# Shaping a minibinder against a phage gp6-like head-tail connector protein

The surface covered by this 92-residue minibinder was mainly the C-terminal strand and tail of a phage gp6-like head-tail connector protein from Bacillota, plus a helical patch near its N-terminus. All complexes here were modelled, so structures and binding outcomes alike are predictions, not measurements.

Target sequence: MIPMPELRTKLRKLLDEQIPAGGSDADTRFLDADIDELLNEATNIYEAAATGWTLKAAMLQRELGQVESYSVGQERYDMRKLQDMVNYALKMAETYSRMAASSMGSVILRIQPPEVL

Starting binder: GLSLKEKKKELYKSLKRNRKNLEKIFLDIQLGNYKPEPPPPLPYQYEGEGLKISPDKNHNVIVVVDVAKADPSISIDNIIDFMEKYYLKLLQ

Modelled complex:
């Protein structure tokens, strides 16, 4: 899909990566260029969202691996929170993958003739 | 009535409005704001690039957009080109 402002806004909402008020794309996990790449490679918005959540799961999994290497103590709360976030991201990726598969089909347009006919 | 030159001028104004309307329609499709429908069983005059196009008896242009296959920018150009050719022929 060709990236457009409305598509960027919707994809960020589906990814829970909206730019905060007064902020920029640098305050999120996805720069505008990253959002545009997801849109460019997808045939529909839900396919882009599924890929985006898969990438979020990978980012969180890498962060979880760093915490586990330190092991113990206060970081056990952080590991559980990160694991829950990874599991949530994977669930969202699965959900949007199913939505992408079921959102196909045809749209019928009926365009009226010009008045000069 | 209107001369052929004047009718063509009005045709191109109409095509410009339809292009803008089609841009909004294809954006809604990309946003997922559509309800899928089965294609009507028509003898389509154009088929390709995810589109099927035919006029009806009232000179409406019927367009079937295959959401998975149709590229919006290519589709809009093809729809407008079909309409231009069809309506120019009717004016003459």
């Amino acid at each position: 899909m060709i990236p457009m402002p409305e598509l960027r806004t919707k994809l960020r909402k589906l990814l829970d990566e909206q730019i905060p008020a007064g902020g920029s794309d640098a305050d999120t996990r996805f720069l505008d260029a990253d959002i545009d790449e997801l849109l460019n490679e997808a045939t529909n918005i839900y396919e882009a969202a599924a890929t985006g959540w898969t990438l979020k799961a990978a980012m969180l999994q890498r962060e979880l691996g760093q915490v586990e290497s330190y092991s113990v103590g206060q970081e056990r709360y952080d590991m559980r929170k990160l694991q829950d976030m990874v599991n949530y991201a994977l669930k969202m990726a699965e959900t949007y993958s199913r939505m992408a598969a079921s959102s196909m089909g045809s749209v019928i347009l009926r365009i009226q003739p010009p008045e000069v006919l | 009535g209107l001369s052929l030159k004047e009718k063509k001028k009005e045709l191109y104004k109409s095509l410009k409005r339809n292009r803008k309307n089609l841009e909004k329609i294809f954006l809604d499709i990309q946003l997922g704001n559509y309800k899928p429908e089965p294609p009507p069983p028509l003898p389509y005059q154009y088929e390709g690039e995810g589109l099927k196009i035919s006029p009806d008896k009232n000179h409406n242009v019927i367009v079937v957009v295959d959401v998975a296959k149709a590229d919006p920018s290519i589709s809009i150009d093809n729809i407008i080109d079909f309409m231009e050719k069809y309506y120019l022929k009717l004016l003459q």

The binder's third strand paired with the target's strand from Val107 to Ile111, while its helices covered the tail and the N-terminal patch. Every change below was in the binder, and residues numbered 100 or higher always belong to the target. Each design was built on the best one so far, the incumbent.

## Design 1

Proline 36 to leucine, alanine 68 to glutamate and leucine 91 to isoleucine were called together: predicted better than the start. Loop residue Pro36 had only grazed the target, whereas Leu36 rested against Gly105 and Ser106. Positions 68 and 91 loosened their hold on Met104 and the tail, respectively. Leucine's longer reach was a plausible but unisolated cause, and all three changes were kept.

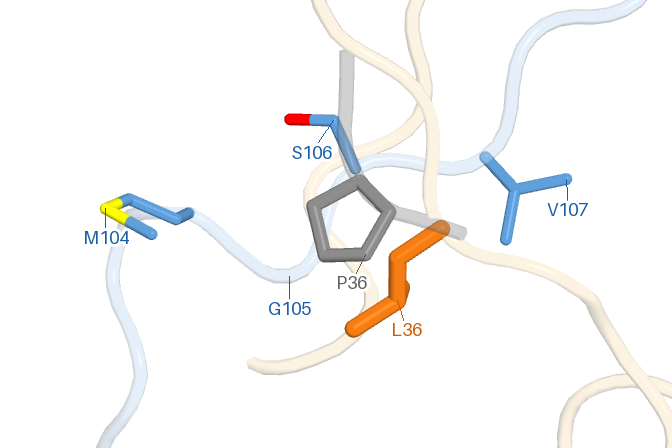
Proline 36 to leucine beside target Met104 to Val107, with the old side chain gray, the new one orange and target residues blue. These views use one predicted model apiece and draw its polar contacts as dashes; the text counts only contacts that most of the models share.

## Design 2

The variant with asparagine 18 to threonine and leucine 31 to asparagine was predicted to perform on par with the incumbent, which stayed. Position 18 still just brushed Ile111. In the first helix, Asn31 gave up leucine's contacts with target Glu6 and Leu7, so that patch may have been dispensable, or offset by new packing on Pro114.

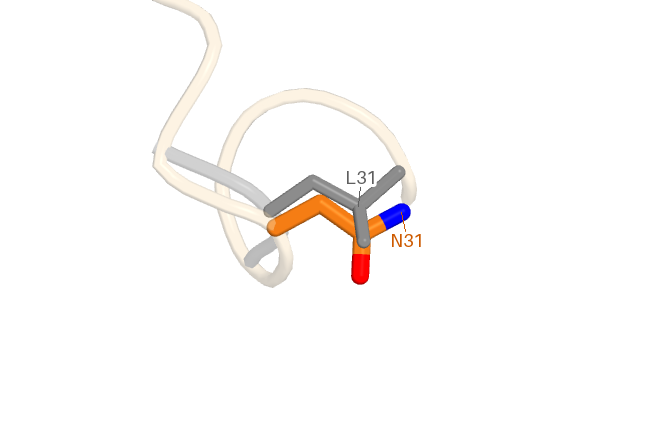
Leucine 31 to asparagine, with the old binder overlaid on the new pose and no target residue near enough to draw.

## Design 3

Changing glutamate 37 to serine and asparagine 60 to threonine boosted predicted affinity, and both were carried forward. Ser37 kept the loop's backbone hydrogen bond to Ser106 but no longer leaned on Ile108. Thr60 lay against Arg110 as asparagine had. Threonine's preference for strands may have helped, though the contacts offered no clear explanation.

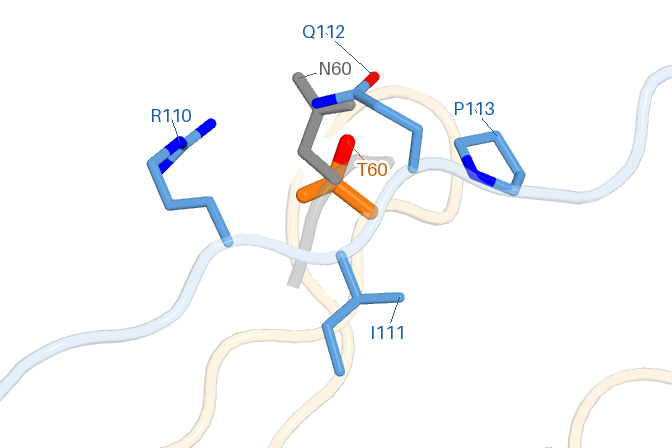
Asparagine 60 to threonine near target Arg110 to Pro113.

## Design 4

Introducing leucine 36 to phenylalanine, aspartate 66 to asparagine and methionine 83 to leucine lowered predicted binding. Each new side chain met the same target residues as its predecessor, but binder Tyr34 lost its hydrogen bond to the Ser103 backbone. The rigid ring at 36 may have disturbed their shared loop. The incumbent stood.

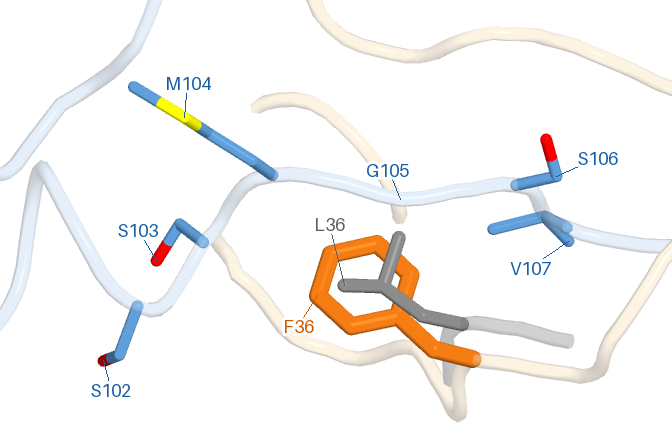
Leucine 36 to phenylalanine alongside target Ser102 to Val107.

## Design 5

For glutamate 10 to arginine, tyrosine 34 to threonine and leucine 90 to tyrosine, the computed call was far worse. Arg10 still met Val116. Thr34 kept Val107 but lost tyrosine's hydrogen bond to Ser103, presumably for lack of reach, and Tyr90, in the second helix, slipped away from Leu117. Either loss could have mattered, and nothing was kept.

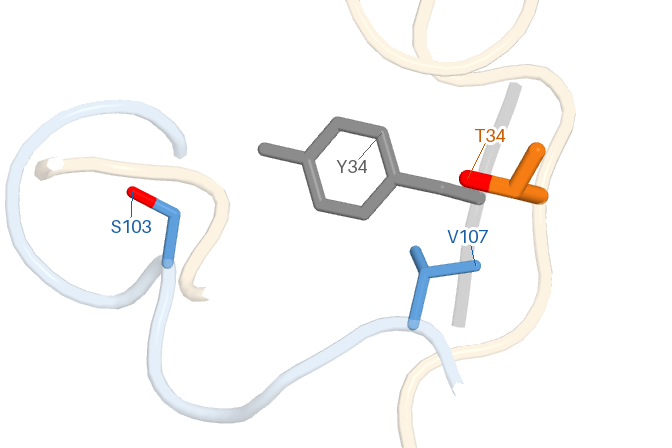
Tyrosine 34 to threonine near target Ser103 and Val107.

## Design 6

With leucine 31 to phenylalanine, threonine 60 to valine and valine 65 to alanine, the modelled variant performed worse than the incumbent and was dropped. Phe31 lost target Lys10, and Val60 drew back from Arg110. Ala65 lost both the backbone bond to Val107 and the packing on Leu109. Since position 31 had tolerated asparagine, the weakened strand pairing seemed the likelier cause.

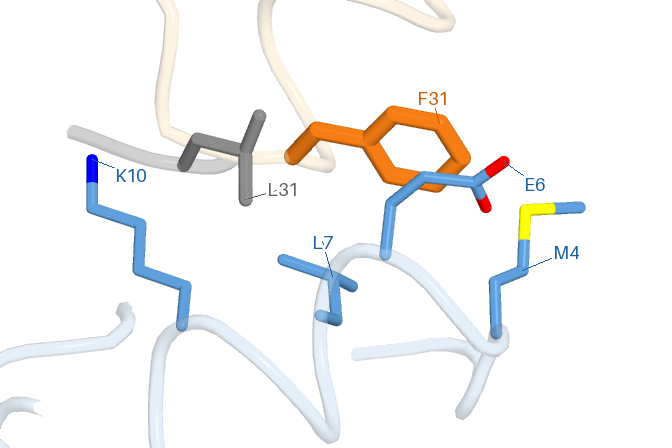
Leucine 31 to phenylalanine beside target Met4, Glu6, Leu7 and Lys10.

## Design 7

The combination of glycine 32 to histidine and leucine 36 to alanine severely compromised predicted affinity. His32 gained contact with target Tyr46 and a hydrogen bond to Ser103, but little Ala36 no longer covered Ser103 through Ser106. That loss, or the removal of a flexible loop glycine, apparently outweighed the gains. Neither change survived.

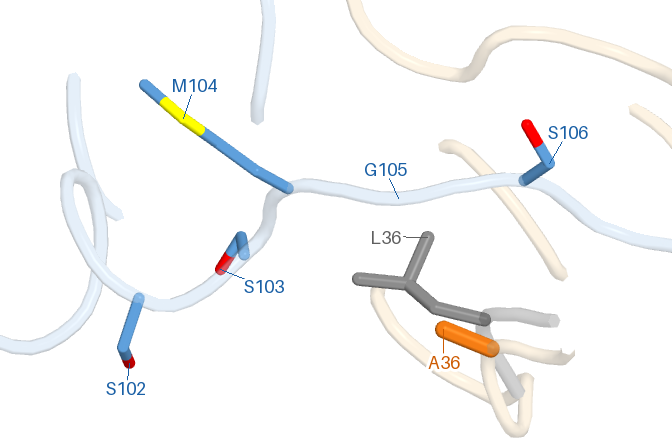
Leucine 36 to alanine next to target Ser102 to Ser106.

## Design 8

Introducing glutamate 10 to tyrosine and serine 37 to threonine sharply lowered predicted binding, so the incumbent remained. Tyr10 met Val116 as glutamate had. Thr37 kept the Ser106 bond and added Ile108, while binder Thr60 shifted from Arg110 to Gln112. These modest rearrangements did not account for so large a drop.

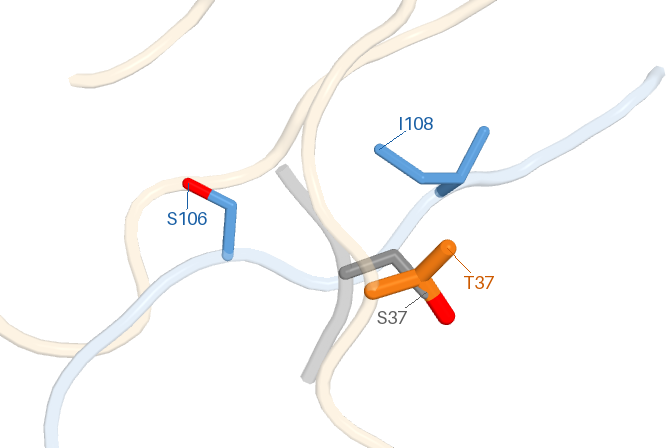
Serine 37 to threonine by target Ser106 and Ile108.

## Design 9

Serine 37 to glutamate with leucine 90 to lysine drew a prediction of worse, and both were discarded. The restored Glu37 touched Ile108 and formed a salt bridge with Arg110, yet charged Lys90 hardly reached Leu117. The salt bridge may have been too exposed to repay the lost hydrophobic contact.

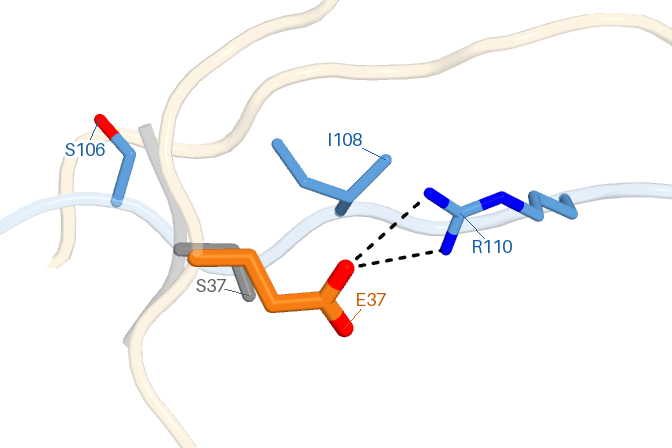
Serine 37 to glutamate near target Ser106, Ile108 and Arg110.

## Design 10

The isoleucine 29 to valine and valine 63 to alanine variant was predicted to perform far worse than the incumbent and was set aside. Val29, in the first helix, still met Val107. Ala63 retained its backbone bond to Leu109 but lost the side-chain packing. Trimming both residues probably left the target strand's hydrophobic face poorly filled.

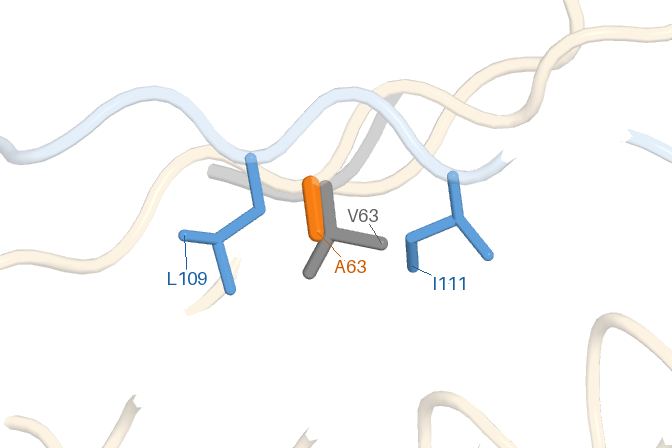
Valine 63 to alanine opposite target Leu109 and Ile111.

## Design 11

Changing asparagine 33 to aspartate and tyrosine 87 to tryptophan heavily compromised modelled affinity. Position 33 remained at the fringe of target Lys10. Trp87, in the second helix, kept tyrosine's contacts with Pro113, Pro114 and Leu117 and added Gln112. The contacts did not explain the decline, and the incumbent held.

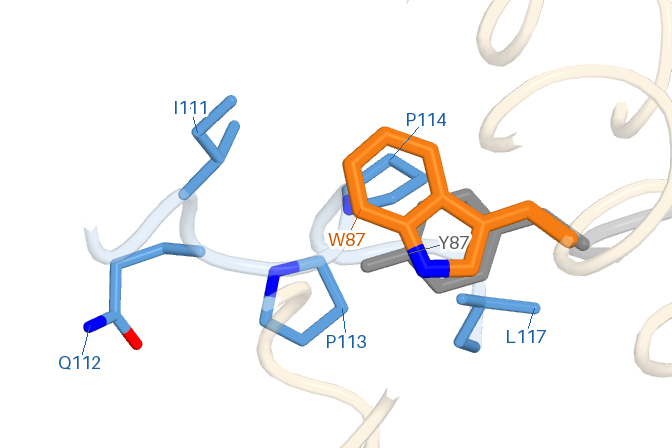
Tyrosine 87 to tryptophan among target Gln112, Pro113, Pro114 and Leu117.

## Design 12

Introducing proline 38 to tryptophan, threonine 60 to alanine and valine 64 to methionine greatly lowered predicted binding, and none was retained. Previously, Pro38 had skimmed Ile108, Val64 had packed against it, and Thr60 had met Arg110. The variant could not be placed reliably on the target, so its new contacts were unknown. Losing two strand-favoring residues was one possible cause.

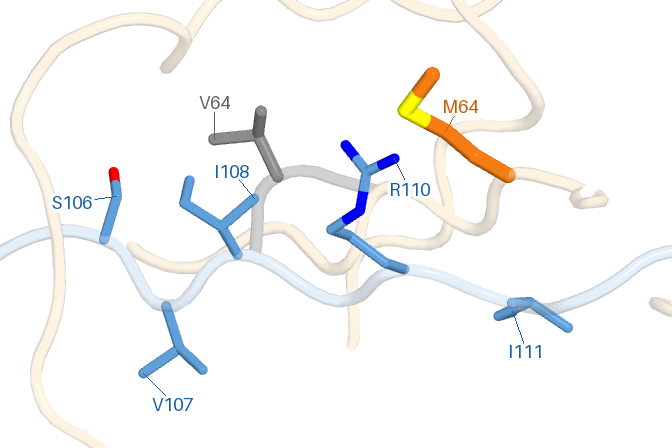
Valine 64 to methionine, overlaid on the earlier design's pose, near target Ser106, Ile108 and Arg110.

## Design 13

On aspartate 66 to asparagine plus methionine 83 to glutamine, the computed call was better, making this the incumbent. Asn66 stayed peripheral to Gly105 and Ser106, and Gln83 took over methionine's contact with Ile111. Elsewhere, binder Glu68 gained a hydrogen bond to the Gly105 backbone and His59 regained Pro113, so the benefit may have been indirect. Asn66 had also appeared in the weaker design 4, so it was no guarantee of improvement.

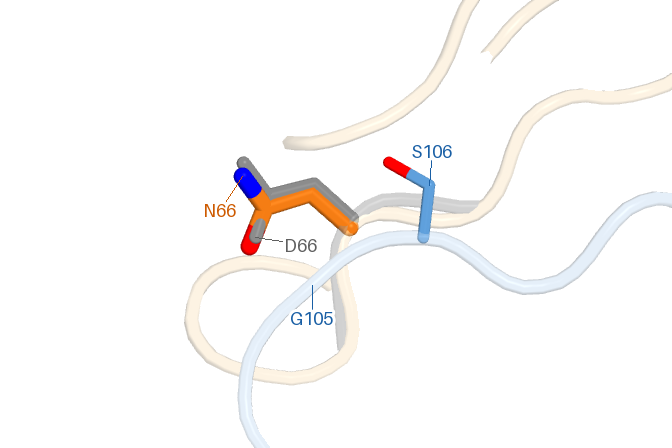
Aspartate 66 to asparagine near target Gly105 and Ser106.

## Design 14

Carrying asparagine 18 to threonine and glutamate 23 to lysine, this variant was predicted to match the incumbent, which was retained. Thr18 again only brushed Ile111, and position 23 had no lasting target contact with either charge. Both helix positions appeared tolerant.

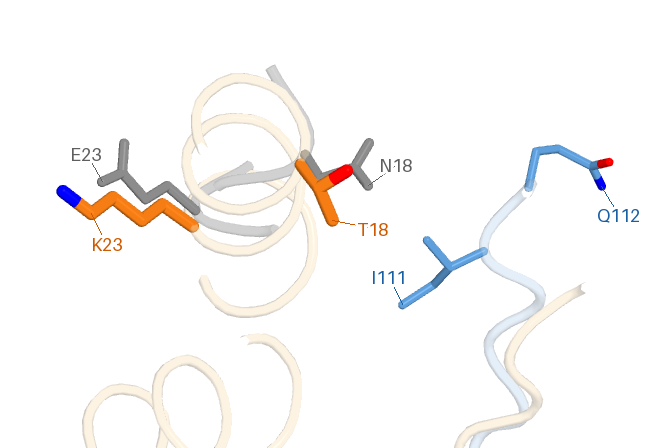
Asparagine 18 to threonine and glutamate 23 to lysine, with target Ile111 and Gln112.

## Design 15

The isoleucine 62 to tryptophan and glutamate 68 to aspartate changes badly compromised predicted affinity and were rejected. Trp62 added Ile108 to its Arg110 contact. Asp68, one carbon shorter than glutamate, kept Met104 but lost the hydrogen bond to Gly105. Binder Leu36 and Val67 also left Met104, suggesting that this end of the interface had loosened.

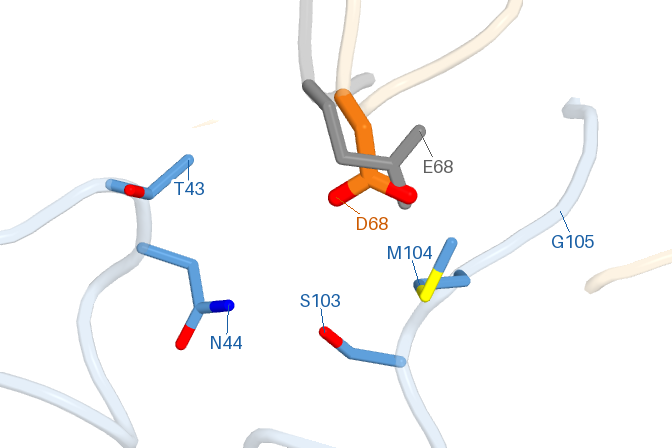
Glutamate 68 to aspartate near target Thr43, Asn44, Met104 and Gly105.

## Design 16

Introducing serine 37 to valine, proline 55 to alanine and glutamate 68 to asparagine markedly lowered expected binding, leaving the incumbent in place. Val37 added Ile108, and position 55 stayed off the interface. Asn68 abandoned Met104 and Gly105 to bond with the Ser103 backbone, while binder Tyr34 lost its own bond there. A shorter side chain at 68 again seemed a poor fit.

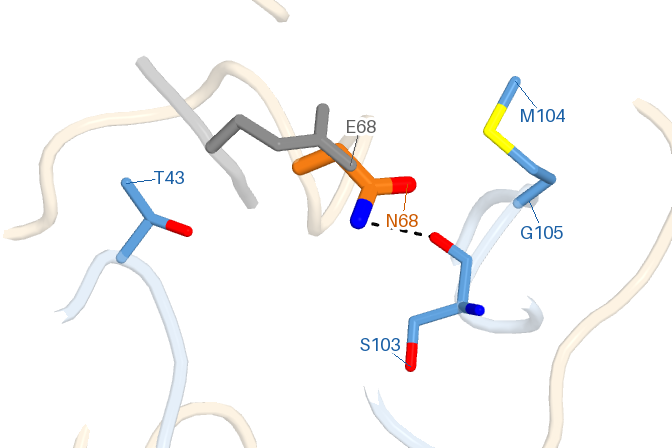
Glutamate 68 to asparagine beside target Thr43 and Ser103 to Gly105.

## Design 17

Serine 54 to alanine with lysine 89 to proline received a computed call of no real difference and was not adopted. Neither position engaged the target consistently, before or after. Proline usually disrupts helices, but this one sat close to the binder's C-terminus, where it probably cost little.

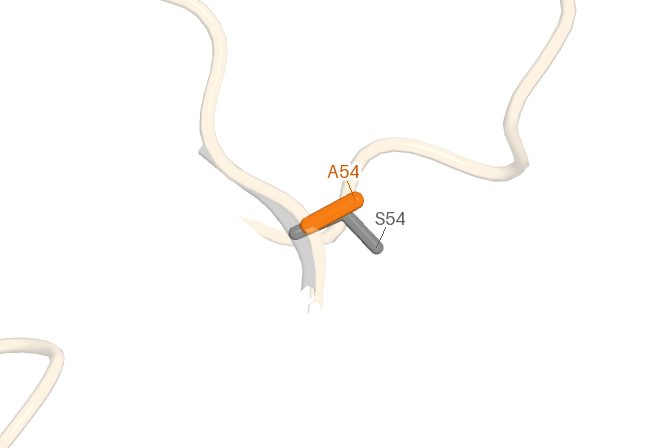
Serine 54 to alanine, with no target residue near enough to draw.

## Design 18

The leucine 36 to tyrosine and leucine 90 to tryptophan variant was predicted to perform far worse than the incumbent and was not kept. Tyr36 traded Met104 and Ser106 for Val107, and binder Tyr34 lost its Ser103 bond, as it had with phenylalanine at 36. Trp90 scarcely met Leu117. Both sites seemed to suit leucine better than a ring.

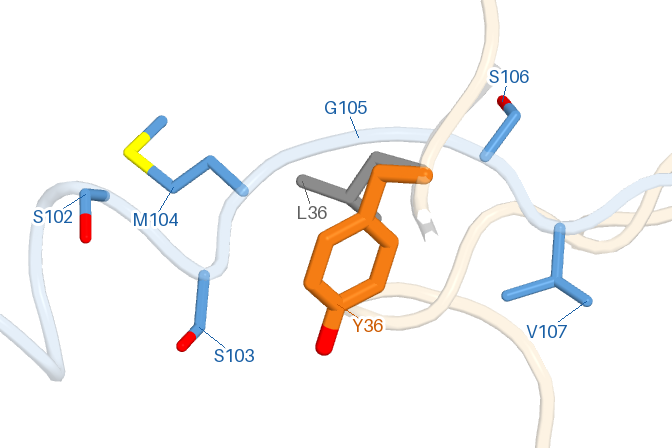
Leucine 36 to tyrosine alongside target Ser102 to Val107.

## The best design and what the target wants

Design 13 was the overall best, predicted to bind far better than the start, with a confidently modelled interface. It carried binder Leu36, Ser37, Thr60, Asn66, Glu68, Gln83 and Ile91.

Final binder: GLSLKEKKKELYKSLKRNRKNLEKIFLDIQLGNYKLSPPPPLPYQYEGEGLKISPDKNHTVIVVVNVEKADPSISIDNIIDFQEKYYLKLIQ

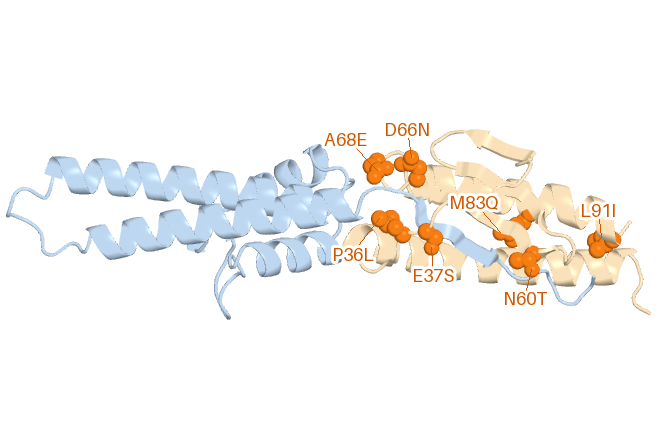
The whole final complex, with the target pale blue, the binder pale orange and side chains that differ from the start as orange spheres.

Because changes came in groups, individual preferences remain inferences. The predictions favored an intact strand pairing, with binder Val61, Val63, Val65 and Val67 bonded to the backbone of target Ile111, Leu109, Val107 and Gly105. Branched side chains suited that strand: valines at 63 and 65 against Leu109, valine at 64 against Ile108, and threonine at 60 beside Arg110.

Around target Ser103 to Ser106, they favored a hydrogen-bonding tyrosine at binder position 34, a medium aliphatic leucine at 36, a small serine at 37 and the reach of glutamate at 68. The target's tail was best covered by binder Glu10, Tyr87 and Leu90, while binder positions 18, 23, 54 and 89 looked permissive.

The predictions argued against alanine in the paired strand, rings or alanine at 36, larger residues at 37, shorter polar residues at 68, and aromatic or charged replacements at 90. Added bulk often made extra contacts without improving predicted binding.